Student: The target is an HPt domain-containing protein from a Candidatus Rokubacteria bacterium.

Target sequence: MAEQDVDGECPIDLESAREYAGDDEALLCELFAVFLREARGHVTALRDAFRAGRAGDVMDLAHTLKGSLRLLGAPATALLAEQLEIGGRSSQLEGLGPVVEQFDREMARLFQWVETRLTTPAPGKTIAPETA

Starting nanobody, numbered sequentially along the chain: QVQLQESGGGLVQAGGSLRLSCAASGSIFIIYIVDWDRQAPGKQRELVATIFIGGGTYYADSVKGRFTISRDNAKNTVYLQMNSLKPEDTAVYYCNALIIPDEKRIKLYWGQGTQVTVSS

Predicted structure:
């Protein structure tokens, strides 16, 4: 298991994420790419739904994000999504503003980490073109 | 177009067993996660068991050793085998899944739930 360490600030349990992807690195990379492509929109929509008091939308979006986060090995952030899901399911959004703010911060950390991971060359190797 | 259909609920005596099924239907797709959740009257919905695309599983502490989640990829069906049932397992059980349907976008799908009642 080769890992390029980022100063111990990894928000993802990579061992779990790899296991959940069946030790298929190509699938794991695809899951990271899907996360970057889709989850930003879900976070924005969640925030908008929360501000508008649309509890059903909060529930659905939070549940989707919770599932994605669990798959990627981010259970702590998934617990924040679960709190928002519970509030949405019970139509009790009052007082969840701090949870939404914390969730936004953690999602931003995850997006940055995943984006860096996908743009960093495979550990220990540099691919040299043979075109010259 | 993707639908999740739960089945297998019912009334059973304490100590008995039930097997729940969650069948996914629709055109070609990949299932990333299937969860079984449950909700008892007056309680919050809780995660019971998970199976991930790679085959890994998770179980809530309250059901470990008694419940087993499994899947049959040929049938696009996930099972929850529930053994040694207790009255506190009485709840509506829901499956939900993150799936890529034919349009290749990951989406969350919900079942409608199946009642499990365990009498003492």

Tutor: Every structure and binding outcome here is a computer prediction, with nothing measured in the lab.

Student: What does the first step, L108N in the binder's CDR3, do?

Tutor: It is predicted to boost binding. L108 rests against the target's H63 and T64, while N108 stays against H63 and hydrogen-bonds to it. A neutral amide probably suits this polar patch of helix better than leucine does. This becomes the current lead.

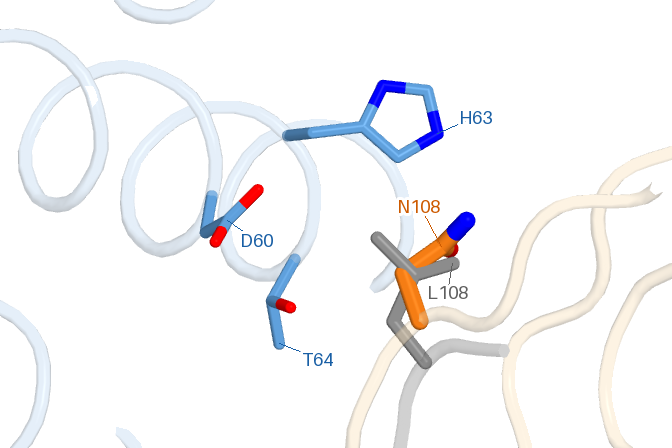
L108N is shown beside target D60, H63 and T64, with the old side chain gray, the new one orange and target residues blue. Dashes in these pictures mark polar contacts in a single prediction; the text counts only contacts that most of the models share.

Student: And G55F, in CDR2?

Tutor: Computed binding goes down, so G55 stays. Neither glycine nor phenylalanine makes a lasting contact with the target here, which leaves the drop unexplained.

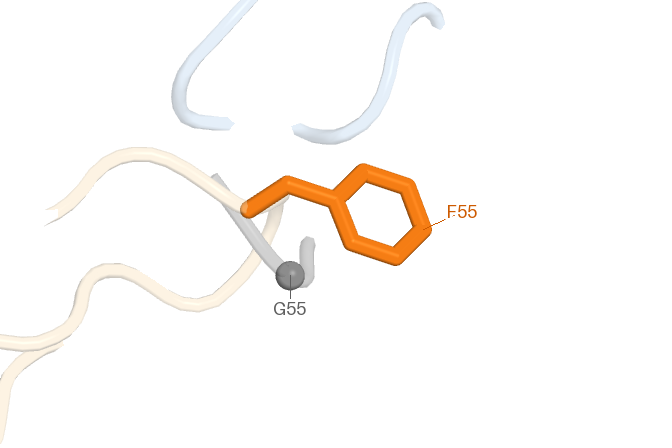
G55F is shown with no target residue near enough to draw.

Student: What about I33T in CDR1 together with I100R in CDR3?

Tutor: Predicted affinity increases, and both swaps join the current lead. I33 lies against target G67 and L71, whereas T33 only grazes L71. I100 has no stable partner, but R100 reaches target E30 and V34 and forms a salt bridge with E30, despite the target's positive R37 nearby. Binder E103 also gains a backbone hydrogen bond to R37. The salt bridge is a plausible cause, but the swaps come together, so neither can take the credit.

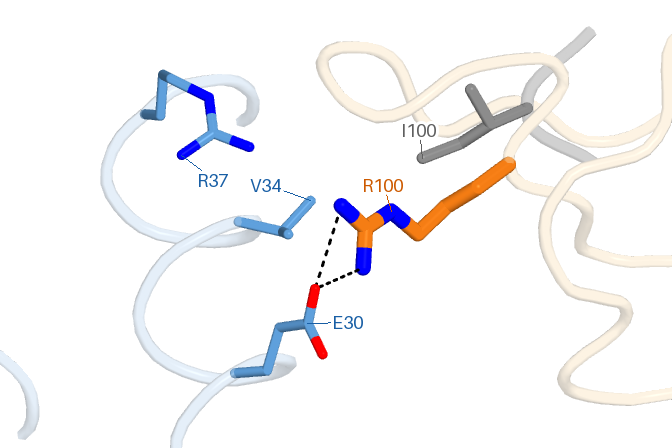
I100R is shown with target E30, V34 and R37.

Student: How does G54N in CDR2 fare?

Tutor: It is expected to reduce affinity sharply. G54 makes a backbone-to-backbone hydrogen bond with target Y20, and with asparagine the binder cannot be placed reliably. Such a close approach may need glycine's small size or flexibility. The current lead keeps G54.

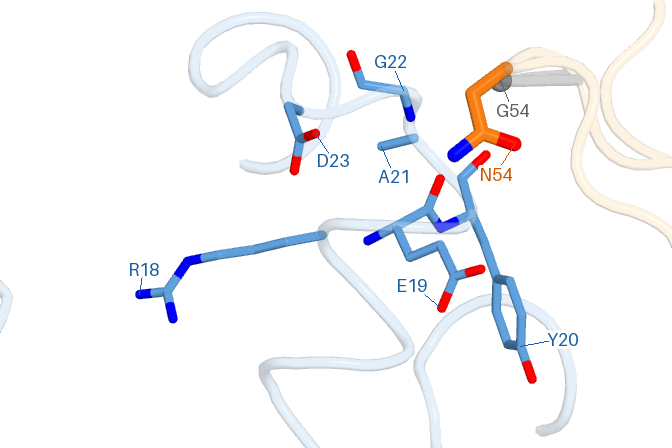
G54N is overlaid on the earlier pose, beside target residues R18 through D23.

Student: Suppose D35Y in CDR1 comes with N108D in CDR3.

Tutor: The pair scores far below the current lead and is dropped. It replaces D35, which forms a salt bridge with target R70, and N108, which in the current lead hydrogen-bonds to target H63 and has a backbone hydrogen bond to T64. No dependable binding pose emerges, so there are no new contacts to read, and this step cannot divide the blame.

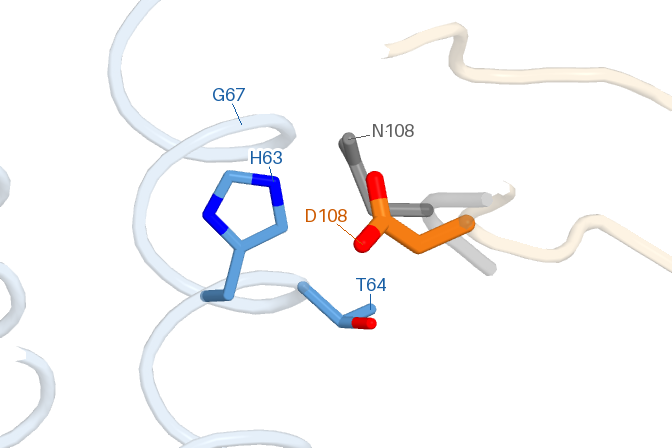
N108D is overlaid on the earlier pose, near target H63, T64 and G67.

Student: What happens with D35E alone?

Tutor: Computed binding goes down steeply, so D35 remains. Glutamate keeps the salt bridge with target R70, but binder T50 loses its hydrogen bond to that arginine. The extra methylene may disturb an arrangement in which two binder side chains hold R70 at once. Matching the charge appears insufficient.

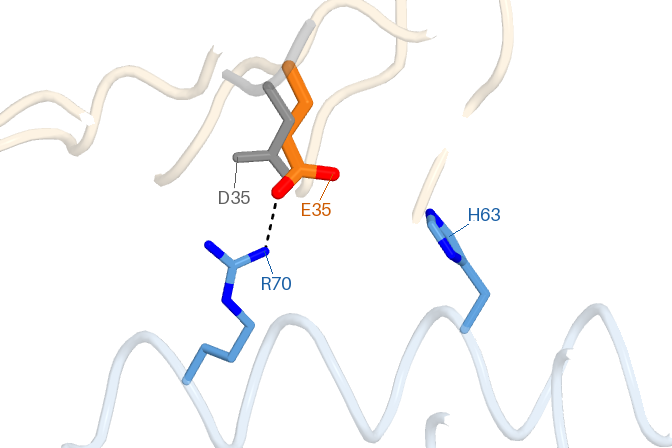
D35E is shown with target H63 and R70.

Student: And E103I, in CDR3?

Tutor: That swap is predicted to diminish binding and is not kept. The backbone hydrogen bond from E103 to target R37 gives way to a glancing touch. Isoleucine may shift the loop, and it also removes a negative charge near that arginine.

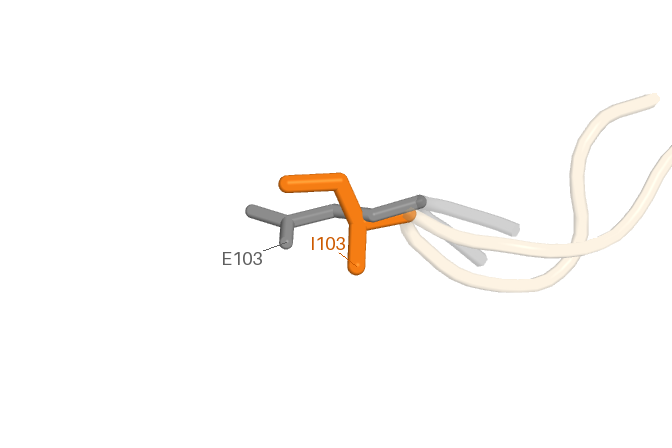
E103I is shown with no target residues drawn.

Student: What does N108D do by itself?

Tutor: Predicted affinity decreases, so N108 stays. Aspartate still hydrogen-bonds to target H63 and sits against H63 and T64, but the backbone hydrogen bond to T64 disappears. A charge may be harder to accommodate here than an amide. The drop is smaller than with the pair, suggesting that D35Y adds harm there.

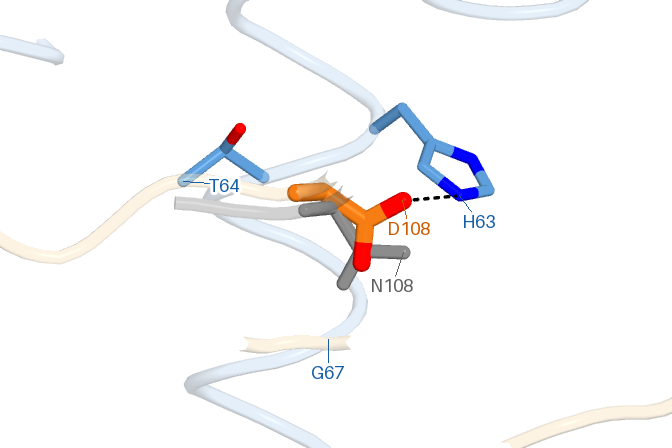
N108D is shown with target H63, T64 and G67.

Student: How about I106L, also in CDR3?

Tutor: Computed binding is about unchanged, and the current lead stands. Leucine covers target V34 and E38 as isoleucine does, although binder L98 loses contact with target G67. Two hydrophobic side chains of equal size seem to do much the same job.

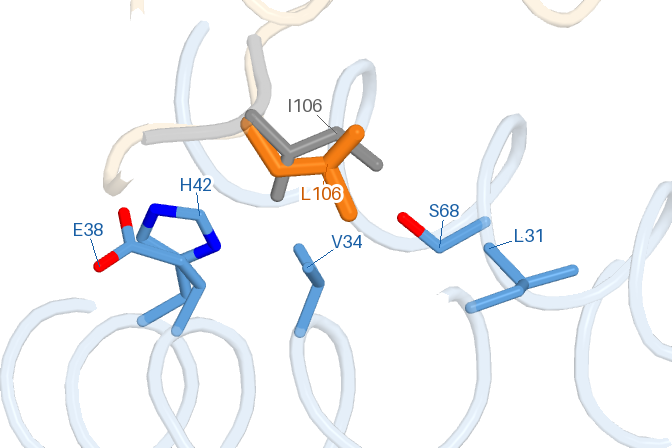
I106L is shown among target L31, V34, E38, H42 and S68.

Student: What comes of G56T in CDR2?

Tutor: It is expected to enhance affinity. G56 has no consistent contact, whereas T56 nestles against target E19 and Y20 and hydrogen-bonds to E19. Threonine offers both a hydroxyl and a little packing surface, which likely explains the gain. T56 enters the current lead.

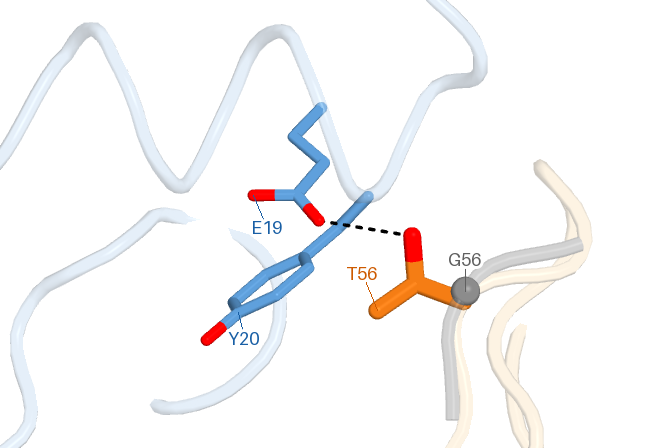
G56T is shown with target E19 and Y20.

Student: And I106G?

Tutor: Predicted affinity decreases greatly, so I106 is retained. Glycine makes a backbone hydrogen bond to target E38, and binder R105 now leans on E38 too. But isoleucine's packing against V34 and E38 is gone, binder L98 leaves target G67, and binder R100 no longer lies against target E30. The new contacts apparently cannot replace the lost hydrophobic bulk.

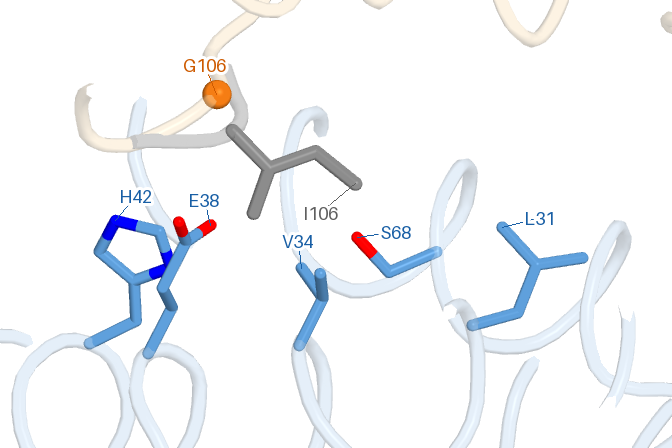
I106G is shown among target L31, V34, E38, H42 and S68.

Student: What does F29A in CDR1 do?

Tutor: It scores below the current lead, which keeps F29. Phenylalanine only brushes target E30, and alanine has no persistent contact. Binder R105 and I106 gain contacts with target E38, yet binder R100 loses its packing against E30. Perhaps the ring helps position nearby loops, mattering more than its light touch suggests.

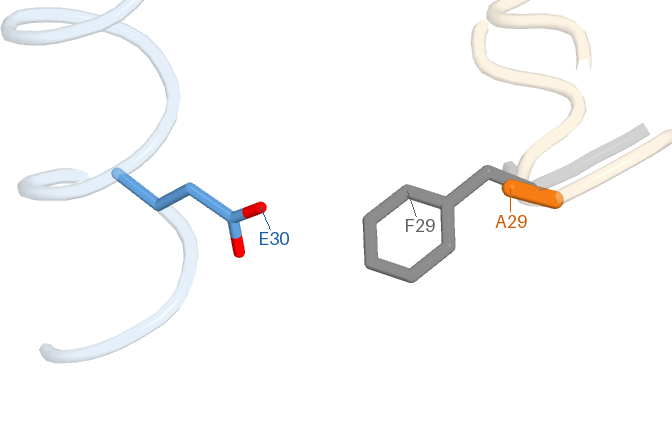
F29A is shown beside target E30.

Student: How does I106F compare?

Tutor: Predicted affinity holds about level, so I106 stays. The ring keeps target V34 and E38 and also reaches H42, T64 and S68, while binder L98 gains contact with S68. There seems to be room for a larger hydrophobic group, but the contacts do not explain why it brings no gain.

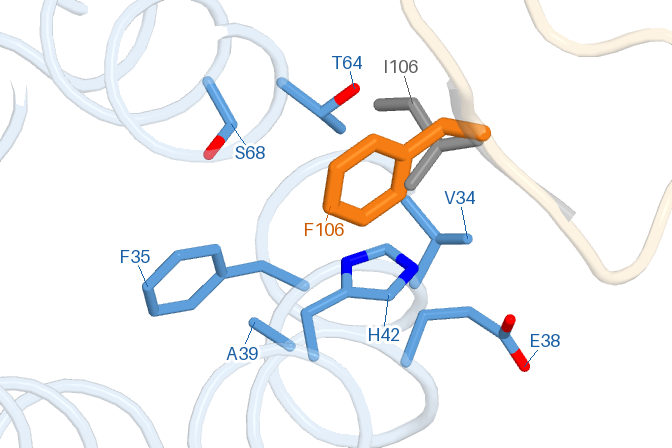
I106F is shown among target V34, F35, E38, A39, H42, T64 and S68.

Student: What about N108E?

Tutor: This swap is predicted to diminish binding severely and is discarded. N108 hydrogen-bonds with target H63 and T64, while the glutamate variant has no trustworthy pose. Both acids fare worse than asparagine, so negative charge is probably unwelcome, and glutamate's length may compound the problem.

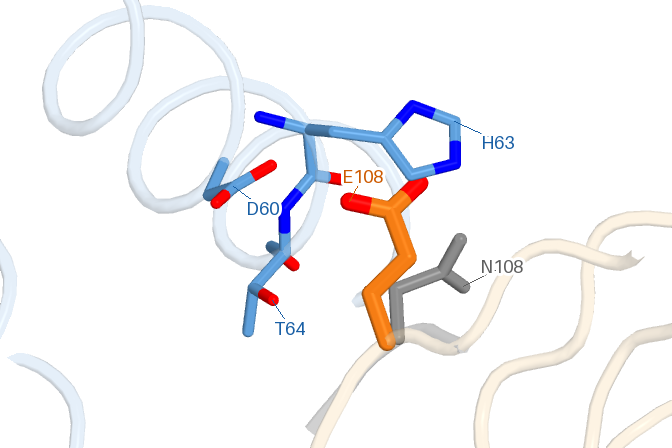
N108E is overlaid on the earlier pose, near target D60, H63 and T64.

Student: And I106H?

Tutor: Computed binding goes down a long way, leaving the current lead unchanged. Histidine still touches target V34 and E38 and adds a hydrogen bond to S68. Binder L98 loses target G67, but that also happens with I106L at no evident cost. Since leucine and phenylalanine are tolerated, burying a polar ring is the likelier trouble.

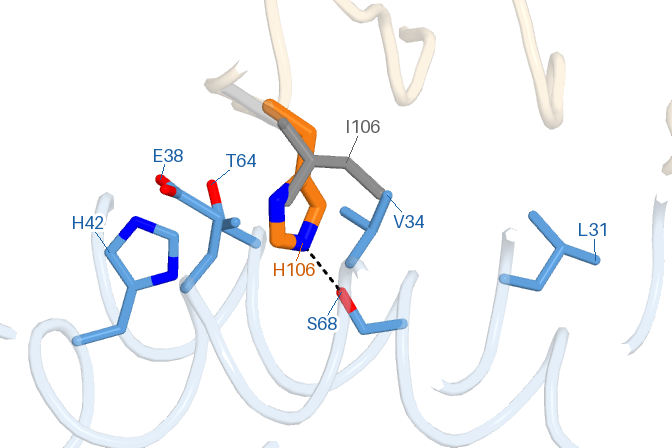
I106H is shown among target L31, V34, E38, H42, T64 and S68.

Student: Which design comes out best overall?

Tutor: The one carrying I33T, G56T, I100R and L108N. Its predicted binding is far above that of the starting nanobody, and its interface is modelled with confidence.

Final sequence: QVQLQESGGGLVQAGGSLRLSCAASGSIFIIYTVDWDRQAPGKQRELVATIFIGGTTYYADSVKGRFTISRDNAKNTVYLQMNSLKPEDTAVYYCNALIRPDEKRIKNYWGQGTQVTVSS

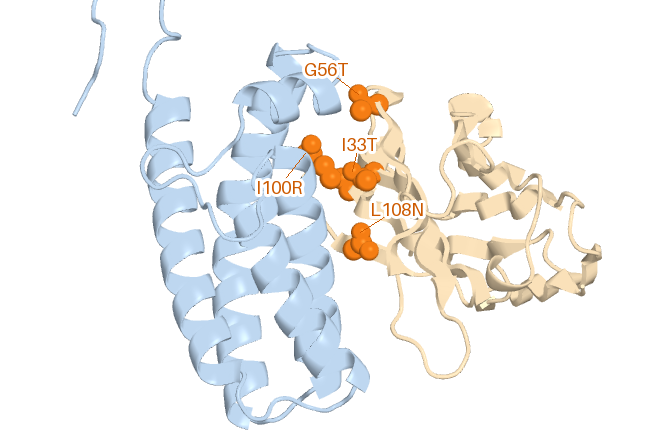
The whole final complex is shown with the target pale blue, the binder pale orange and the side chains that differ from the start as orange spheres.

Student: So what does this target want from a binder?

Tutor: The predictions favor hydrophobic packing combined with closely fitted polar contacts. Binder Y32, F52 and L98 gather on target L71, I53 meets target L27, and N96 and W110 engage target H63, though no step varies these positions. Position 106 needs a sizeable hydrophobic side chain against target V34 and E38, with isoleucine, leucine and phenylalanine about equal.

On the polar side, they favor the short acid D35 with T50 at target R70, neutral N108 at target H63 and T64, T56 at target E19, and E103 by target R37. R100, facing target E30, is favored in combination with T33. They also favor keeping F29, G55 and especially G54, where the binder's backbone meets target Y20. The main things to avoid are a larger residue at 35, asparagine at 54, an acid at 108, and glycine or histidine at 106.